# Interface mutations in a nanobody designed against a Paenibacillus DUF309 protein

The target is a DUF309 domain-containing protein from Paenibacillus.

Target sequence: MREYPDAYYSYLIQFHATRDYFECHELLEEYWKKHPQDNRSALWVALIGTAVGQYHERRGNLRGAAKSYSHALGRLEAHGLDEVGLDSGKLIQLLEARREEAEKALPYRDMMLPFADQTLLEACIKLCGEQGLEWGAPSPMDNAELIHRHKLRDRSDVIAARADALKLRRQDRNRS

Starting nanobody, numbered sequentially along the chain: EVQLVESGGGLVQAGGSLRLSCVASGIIIEEDILAWYRQPPGNERDWVATIVNEYEVYADSVKGRFTVSRDNAKNTLYLQMNSLEPEDTATYYCWDSNNKIWGQGTLVTVSS

Predicted complex (target, then binder):
Amino acid sequence: MREYPDAYYSYLIQFHATRDYFECHELLEEYWKKHPQDNRSALWVALIGTAVGQYHERRGNLRGAAKSYSHALGRLEAHGLDEVGLDSGKLIQLLEARREEAEKALPYRDMMLPFADQTLLEACIKLCGEQGLEWGAPSPMDNAELIHRHKLRDRSDVIAARADALKLRRQDRNRS
Amino acid sequence: EVQLVESGGGLVQAGGSLRLSCVASGIIIEEDILAWYRQPPGNERDWVATIVNEYEVYADSVKGRFTVSRDNAKNTLYLQMNSLEPEDTATYYCWDSNNKIWGQGTLVTVSS
Repeated sequence: MREYPDAYYSYLIQFHATRDYFECHELLEEYWKKHPQDNRSALWVALIGTAVGQYHERRGNLRGAAKSYSHALGRLEAHGLDEVGLDSGKLIQLLEARREEAEKALPYRDMMLPFADQTLLEACIKLCGEQGLEWGAPSPMDNAELIHRHKLRDRSDVIAARADALKLRRQDRNRS
Repeated sequence: EVQLVESGGGLVQAGGSLRLSCVASGIIIEEDILAWYRQPPGNERDWVATIVNEYEVYADSVKGRFTVSRDNAKNTLYLQMNSLEPEDTATYYCWDSNNKIWGQGTLVTVSS
């Protein structure tokens, strides 16, 4: 019944409750790079692109948002989302609409992902509620730290983790 | 214009029952993800239950005692609370995840 990584549950809660899209990216990227045998890697990358698209659109980087949505769509056209419990057809339609809206500079809107696995949705709602969060909460648009998190954080740990994951560059430099 | 209004709170003895209603106006809640939260006196708001389509999800502390339901014809969310305990004393709020709105709350007091 639980065929999904813990990082994916965390991704879904962050995406729908805290709206911390940078954390969404970090959670799945770390999982994906550590699990090269997971045959759903293209789907994880598509979901990372979805969160990155929302991150960029919300902060007004509309070109970056449209590009991220296009990359996610490319992955989804090659693979269905059934293996990650989402409705592929509905997500494709949603991302196409959001890409168009970004290209036309329409106002940012929070996104709710379309679930196909009801058991997954129920588990996420329960975990979200147990953490004291509201499923579907709006983006905290007045929280500059969260909205622009990437620009406001020390990136030393992220740079080191990516260097380790590339395997060609075994640099053990932590820039903390 | 758009609002959720809770009712049905009151004073009840431990072991008793209450039924809360949350009536929506200005929106249609039929396909929404709807939830009940409660805020005990002096504490943070806690999640109680959520209804999504035909499915119900409960906090462990209320599972088996509380039932969330929806009447789409009346545009109303319900919370049936049985076997009430003093720890259930709180102001109860409904939340619409899709429209991102809270009700104003209804007070439930459970006396021992």

All complexes are modelled, and every effect on binding is estimated from those models rather than measured.

## CDR2 and CDR3 at the target's helix and loops

Design 1, p.Tyr55His + p.Lys100Arg, outperforms the starting nanobody in silico and becomes the parent. In CDR2, His55 keeps the tyrosine's packing against Gln118 and Glu122 of a target helix and adds a hydrogen bond to Glu122. In CDR3, Lys100 lies near the like-charged target Arg19, whereas Arg100 avoids that approach and forms a salt bridge with target Asp110, giving up contact with target Ala137. Either mutation could account for the gain.

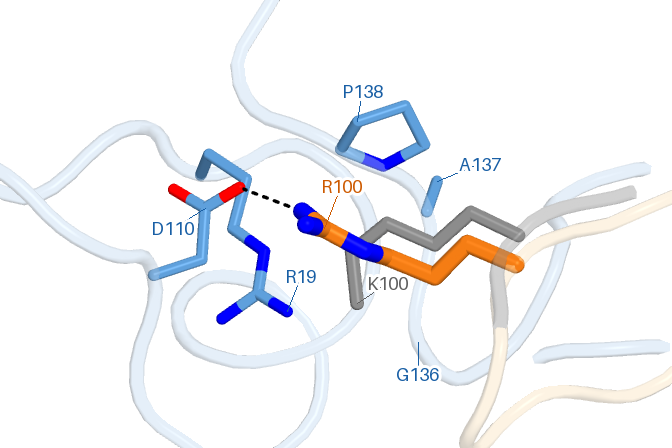
The p.Lys100Arg site, with the old side chain gray, the new one orange, and target Arg19, Asp110, Gly136, Ala137 and Pro138 blue. These views use one predicted model apiece and draw its polar contacts as dashes; the text counts only contacts that most of the models share.

Design 2, p.Asn53Leu + p.Val57Arg + p.Ser97Gly + p.Arg100Lys, is predicted to be strongly deleterious. No reliable complex emerges, so only the parent's contacts offer clues. Leucine and glycine cannot supply the side-chain hydrogen bonds from Asn53 to target Gln118 and from Ser97 to the backbone of target Trp135. The arginine paired with target Asp110 is also replaced, and Arg57 would put positive charge beside target Lys126.

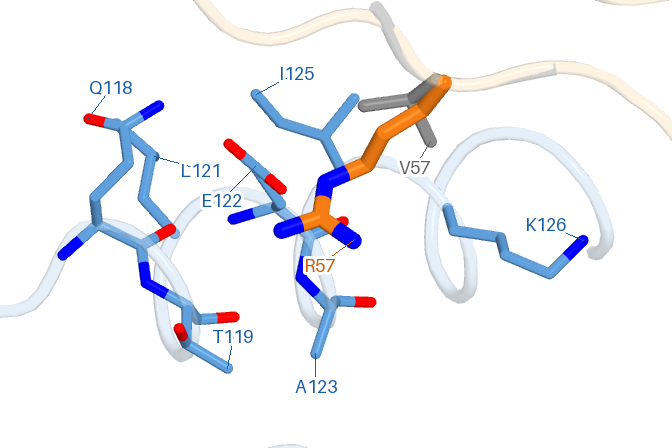
The p.Val57Arg mutation laid onto the parent's pose, near target Glu122, Ile125 and Lys126.

Design 3, p.Asn53Asp alone, underperforms badly in silico, and its position on the target is uncertain. Aspartate has the shape of asparagine but is charged and has no side-chain hydrogen-bond donor. This parent may depend on the bond between Asn53 and target Gln118.

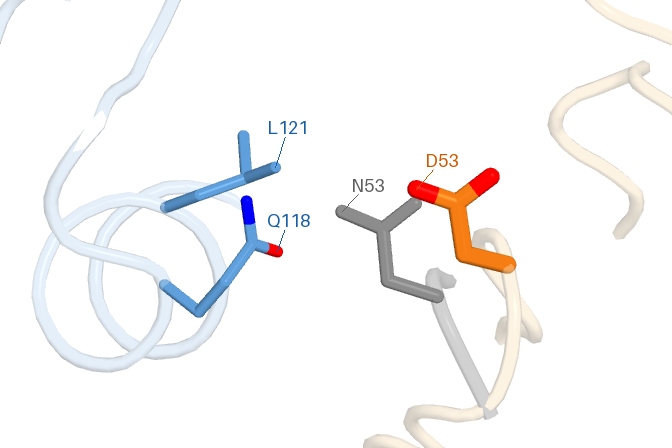
The p.Asn53Asp site beside target Gln118 and Leu121.

In design 4, p.Val52Asp is expected to hurt severely. Val52 rests against target Ile125, while the mutant has no dependable binding mode. A short carboxylate held near this hydrophobic side chain would probably lose hydration with little compensation.

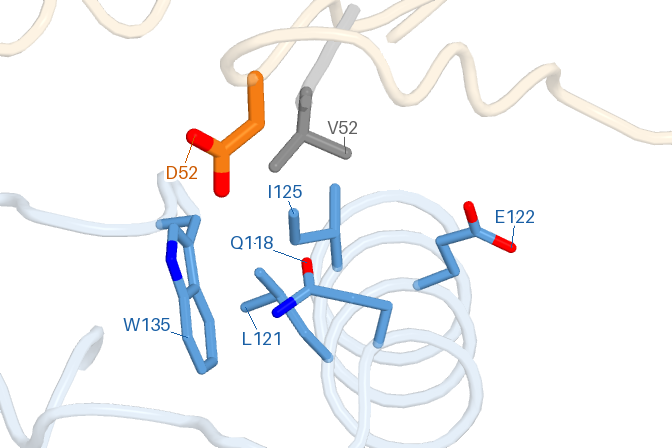
The p.Val52Asp site with target Leu121, Glu122, Ile125 and Trp135.

## The surface around target Ile125 and Trp135

Design 5, p.Ile33Ala + p.Val57Asn, underperforms the parent by a wide margin in silico and cannot be placed with confidence. In the parent, Ile33 of CDR1 touches target Trp135, and Val57 lies against target Glu122, Ile125 and Lys126. Shortening one side chain and making the other polar plausibly erodes both patches of packing.

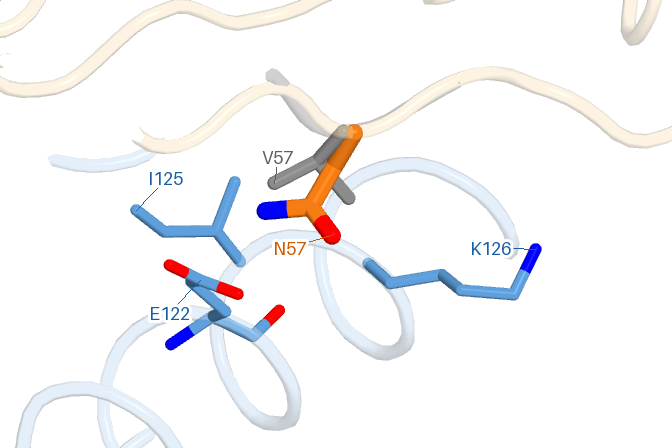
The p.Val57Asn mutation overlaid on the parent's pose, with target Glu122, Ile125 and Lys126.

Design 6 combines p.Glu31Asp + p.Val52Pro + p.His55Val + p.Glu56Thr and is predicted to be highly deleterious, with no settled pose. Binder Glu31 and Glu56 have no consistent target contacts to lose. Val55 cannot keep the hydrogen bond to target Glu122, and Pro52 may distort CDR2 next to target Ile125, but their effects cannot be separated.

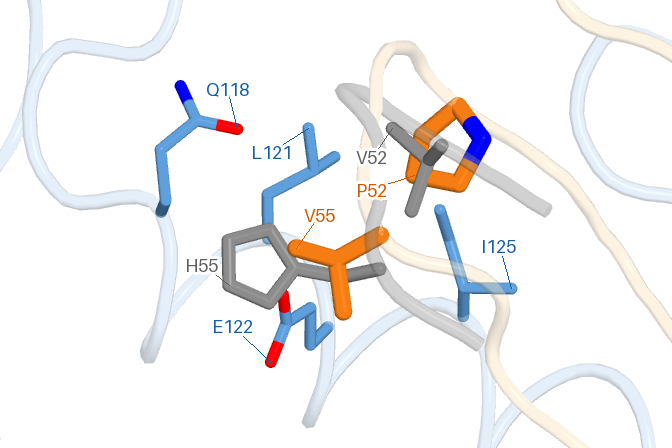
The p.Val52Pro + p.His55Val sites with target Gln118, Leu121, Glu122 and Ile125.

The mutations in design 7, p.His55Lys + p.Ser97Asn, are expected to hurt greatly and leave the complex unresolved. Both replace hydrogen-bonding residues, one facing target Glu122 and the other the backbone of target Trp135. Lysine could in principle pair with the glutamate, so the problem may be side-chain geometry at either site.

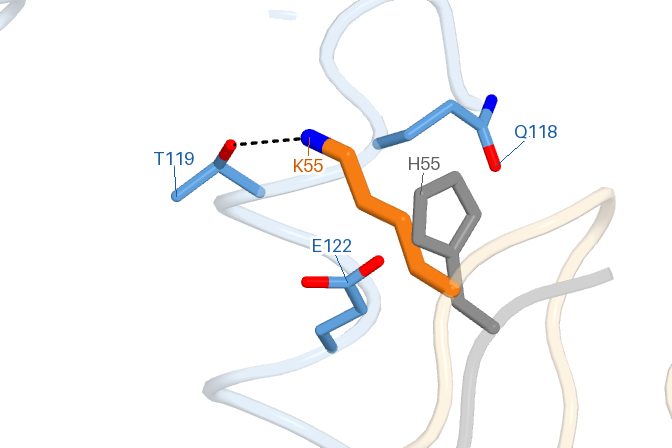
The p.His55Lys site with target Gln118, Thr119 and Glu122.

Design 8, p.Ile33Phe + p.Asn53Tyr, underperforms sharply in silico, yielding no trustworthy model. The aromatic rings may be too bulky where Ile33 meets target Trp135 and Asn53 bonds to target Gln118.

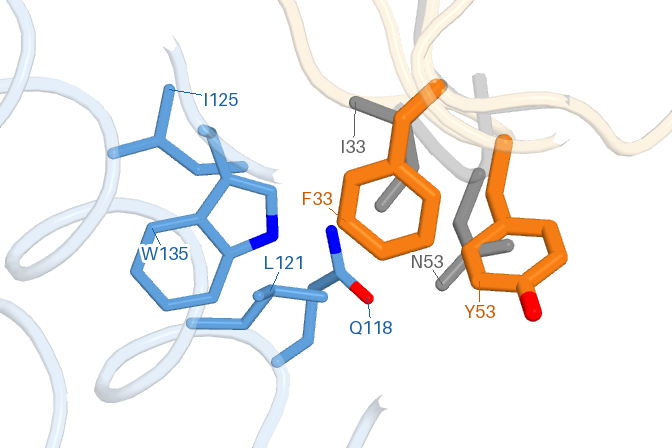
The p.Ile33Phe + p.Asn53Tyr mutations laid onto the parent's pose, with target Gln118, Leu121, Ile125 and Trp135.

In design 9, p.Thr50Ile is predicted to be severely deleterious. Thr50 sits against target Ile125, so a more hydrophobic residue might seem suitable, yet the mutant does not dock reliably. The site may lack room for it, or the threonine hydroxyl may support the nanobody's local structure.

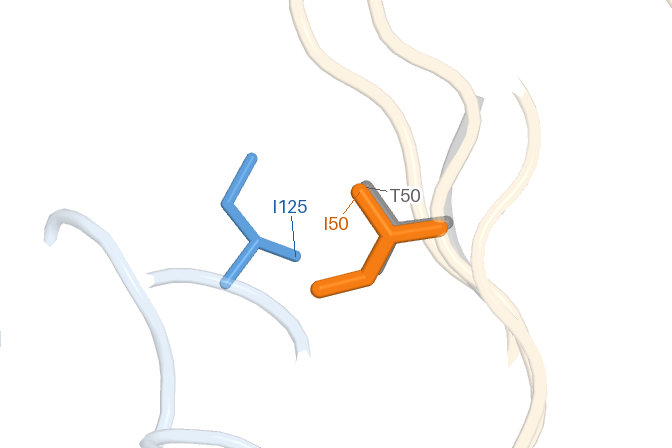
The p.Thr50Ile mutation on the parent's pose, beside target Ile125.

## CDR3 along the target's Leu133–Pro138 loop

Design 10 carries p.Ser97Pro, which is expected to hurt substantially and leaves the binding mode uncertain. Proline has neither a hydroxyl nor a backbone NH to donate a hydrogen bond to the main chain of target Trp135, and its ring may bend CDR3 out of position.

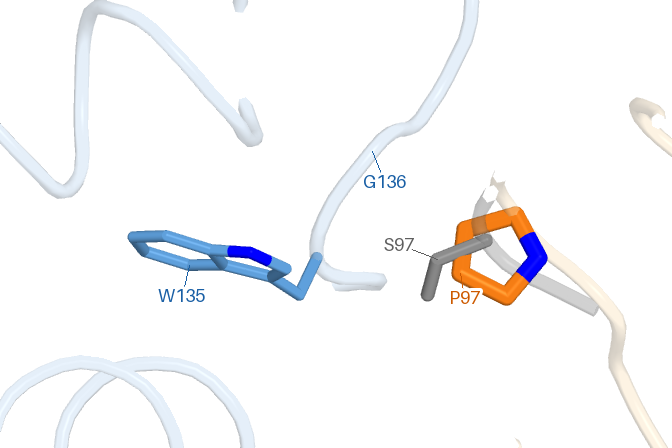
The p.Ser97Pro mutation superimposed on the parent's pose, with target Trp135 and Gly136.

Design 11, p.Trp95Tyr + p.Ser97Met, is predicted to be roughly neutral, and design 1 remains the parent. Both positions lose their hydrogen bonds to the backbone of target Trp135. In exchange, Tyr95 hydrogen-bonds to target Glu134, and Met97 lies against target Glu134 and Trp135. Elsewhere, binder His55 reaches target Leu121, while framework Tyr37 loses its bond to the target Leu133 backbone and framework Trp47 leaves target Glu130. Gains and losses appear to cancel, suggesting that the Ser97 bond is dispensable when other contacts replace it.

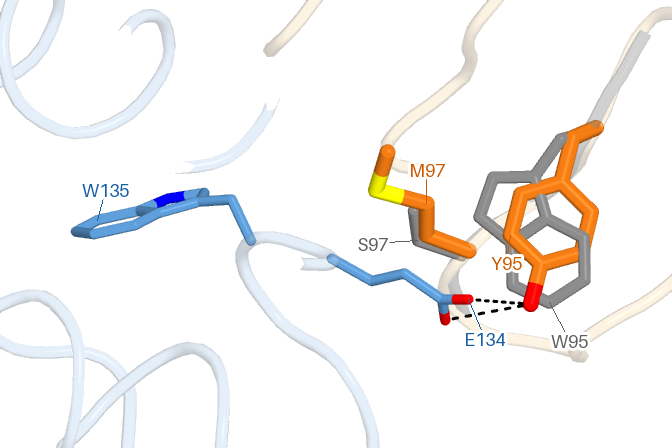
The p.Trp95Tyr + p.Ser97Met sites with target Glu134 and Trp135, the parent laid onto the new pose.

## CDR1, CDR2 and the edge of CDR3

Design 12, p.Val52Gln, outperforms the parent in silico and replaces it. Position 52 trades packing against target Ile125 for a hydrogen bond to target Trp135. Binder His55 also gains contact with target Leu121, and binder Trp47 loses it with target Glu130. Unlike the aspartate of design 4, glutamine is uncharged and apparently long enough to reach a polar partner.

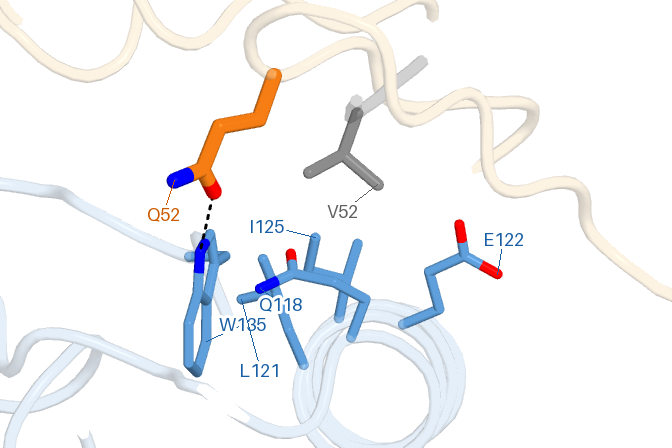
The p.Val52Gln site with target Leu121, Glu122, Ile125 and Trp135.

Design 13, p.Ile29Leu + p.Glu30Lys + p.Asn53Asp + p.His55Val, is predicted to be beneficial, and all four mutations are carried forward. The contacts do not explain the gain. Binder positions 29, 30 and 53 have no consistent target partner before or after, and Val55 only touches target Glu122, dropping the histidine's hydrogen bonds to target Gln118 and Glu122. In this parent Asn53 no longer bonds to target Gln118, which may be why the mutation that is so costly in design 3 is accommodated here.

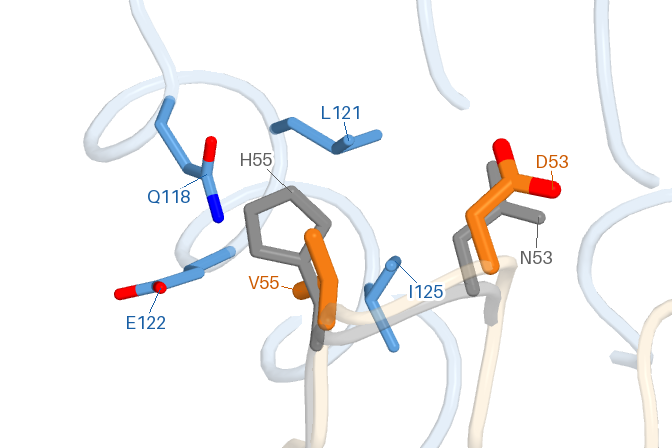
The p.Asn53Asp + p.His55Val sites with target Gln118, Leu121, Glu122 and Ile125.

In design 14, p.Ile33His is expected to hurt heavily, and no credible pose is found. Ile33 now nestles against target Met112 and Trp135, a hydrophobic patch that probably suits a branched aliphatic side chain better than a flat, polar imidazole.

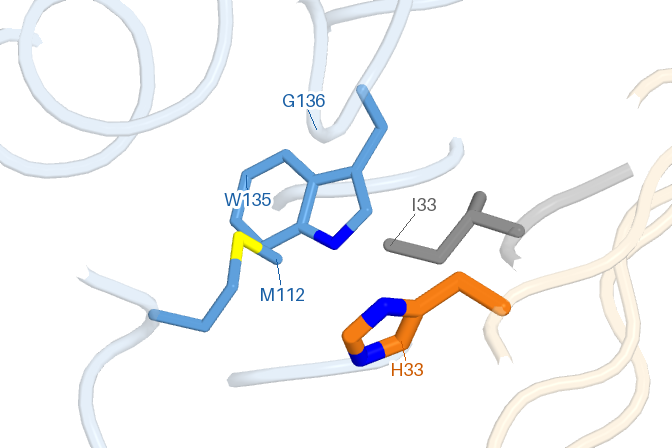
The p.Ile33His site with target Met112, Trp135 and Gly136.

Design 15, p.Gln52Glu + p.Asn98Asp, greatly underperforms in silico, with an ill-defined interface. Glutamate keeps the length of Gln52 but turns the amide bonded to target Trp135 into a charged group. Asn98 only grazes target Gly136 and Pro138. Together with design 4, this suggests that acids are unwelcome at position 52, although Asp98 may contribute.

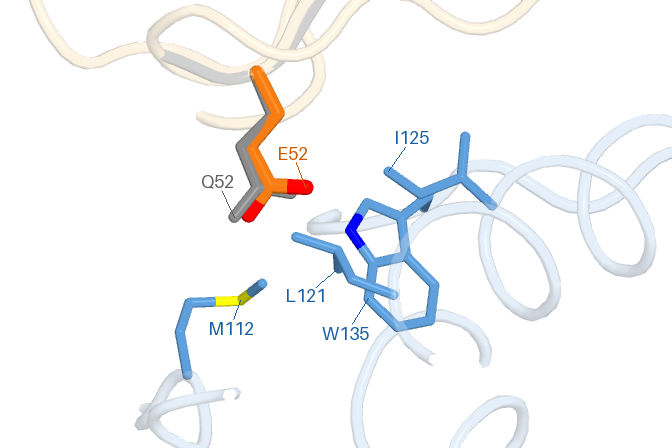
The p.Gln52Glu mutation laid onto the parent's pose, with target Met112, Leu121, Ile125 and Trp135.

Design 16, p.Ile28Thr + p.Gln52Pro + p.Glu56Thr + p.Arg100Lys, is predicted to be strongly deleterious and gives no reliable complex. Pro52 removes the amide bonded to target Trp135, and Lys100 may not reproduce the hydrogen bond that Arg100 now makes to the backbone of target Pro138. Binder Ile28 and Glu56 lack persistent target contacts, but indirect effects remain possible.

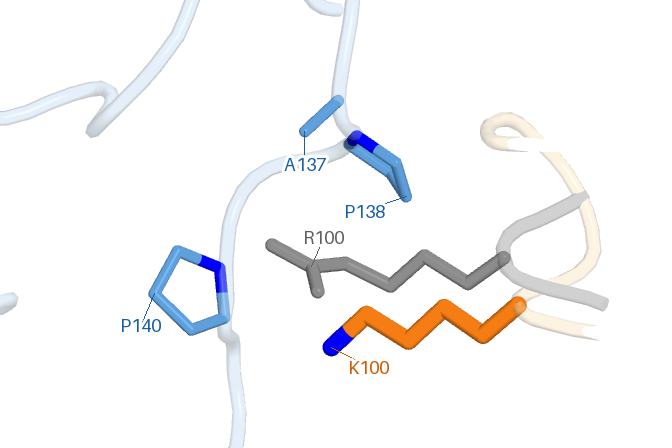
The p.Arg100Lys site with target Ala137, Pro138 and Pro140.

## The complete interface

Design 13 is the best overall and far outperforms the starting nanobody in silico. It differs from the start by p.Ile29Leu + p.Glu30Lys + p.Val52Gln + p.Asn53Asp + p.Tyr55Val + p.Lys100Arg.

Final sequence: EVQLVESGGGLVQAGGSLRLSCVASGIILKEDILAWYRQPPGNERDWVATIQDEVEVYADSVKGRFTVSRDNAKNTLYLQMNSLEPEDTATYYCWDSNNRIWGQGTLVTVSS

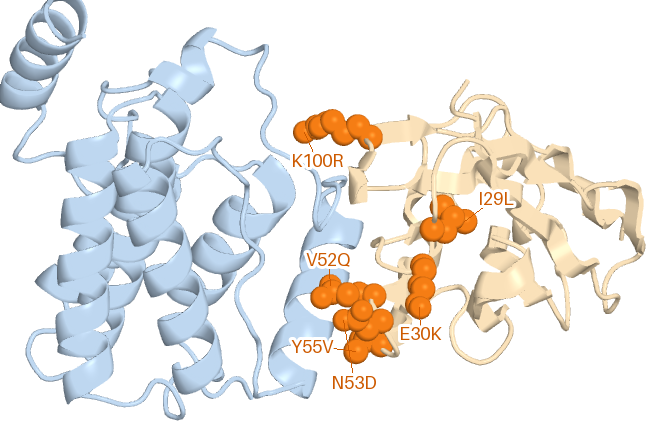
The final complex, with the target pale blue, the nanobody pale orange and side chains that differ from the start as orange spheres.

The predictions favor a binder that engages both the target helix around Ile125 and the loop around Trp135, as the confidently modelled final complex does. Against the helix they favor compact, uncharged side chains: binder Thr50, Val55 and Val57 together cover target Glu122, Ile125 and Lys126, with histidine also accommodated at 55. Framework Trp47 rests on target Lys126 and Gly129, and Asp60 forms a salt bridge with that lysine despite lying near target Glu130. Neither framework residue is tested by mutation.

Against the loops, the models favor aliphatic Ile33 on target Met112 and Trp135, and the neutral amide of Gln52 hydrogen-bonded to that tryptophan. In CDR3, Trp95 covers target Glu134, while Ser97 and Arg100 bond to the target backbone at Trp135 and Pro138. Tyr95 with Met97 is a comparable alternative in an earlier parent.

Single mutations argue against binder His33, Ile50, Asp52 and Pro97, and against Asp53 while Asn53 still bonds to target Gln118. Combined mutations caution, less directly, against resizing Ile33, placing glutamate or proline at 52, or making position 57 polar or charged.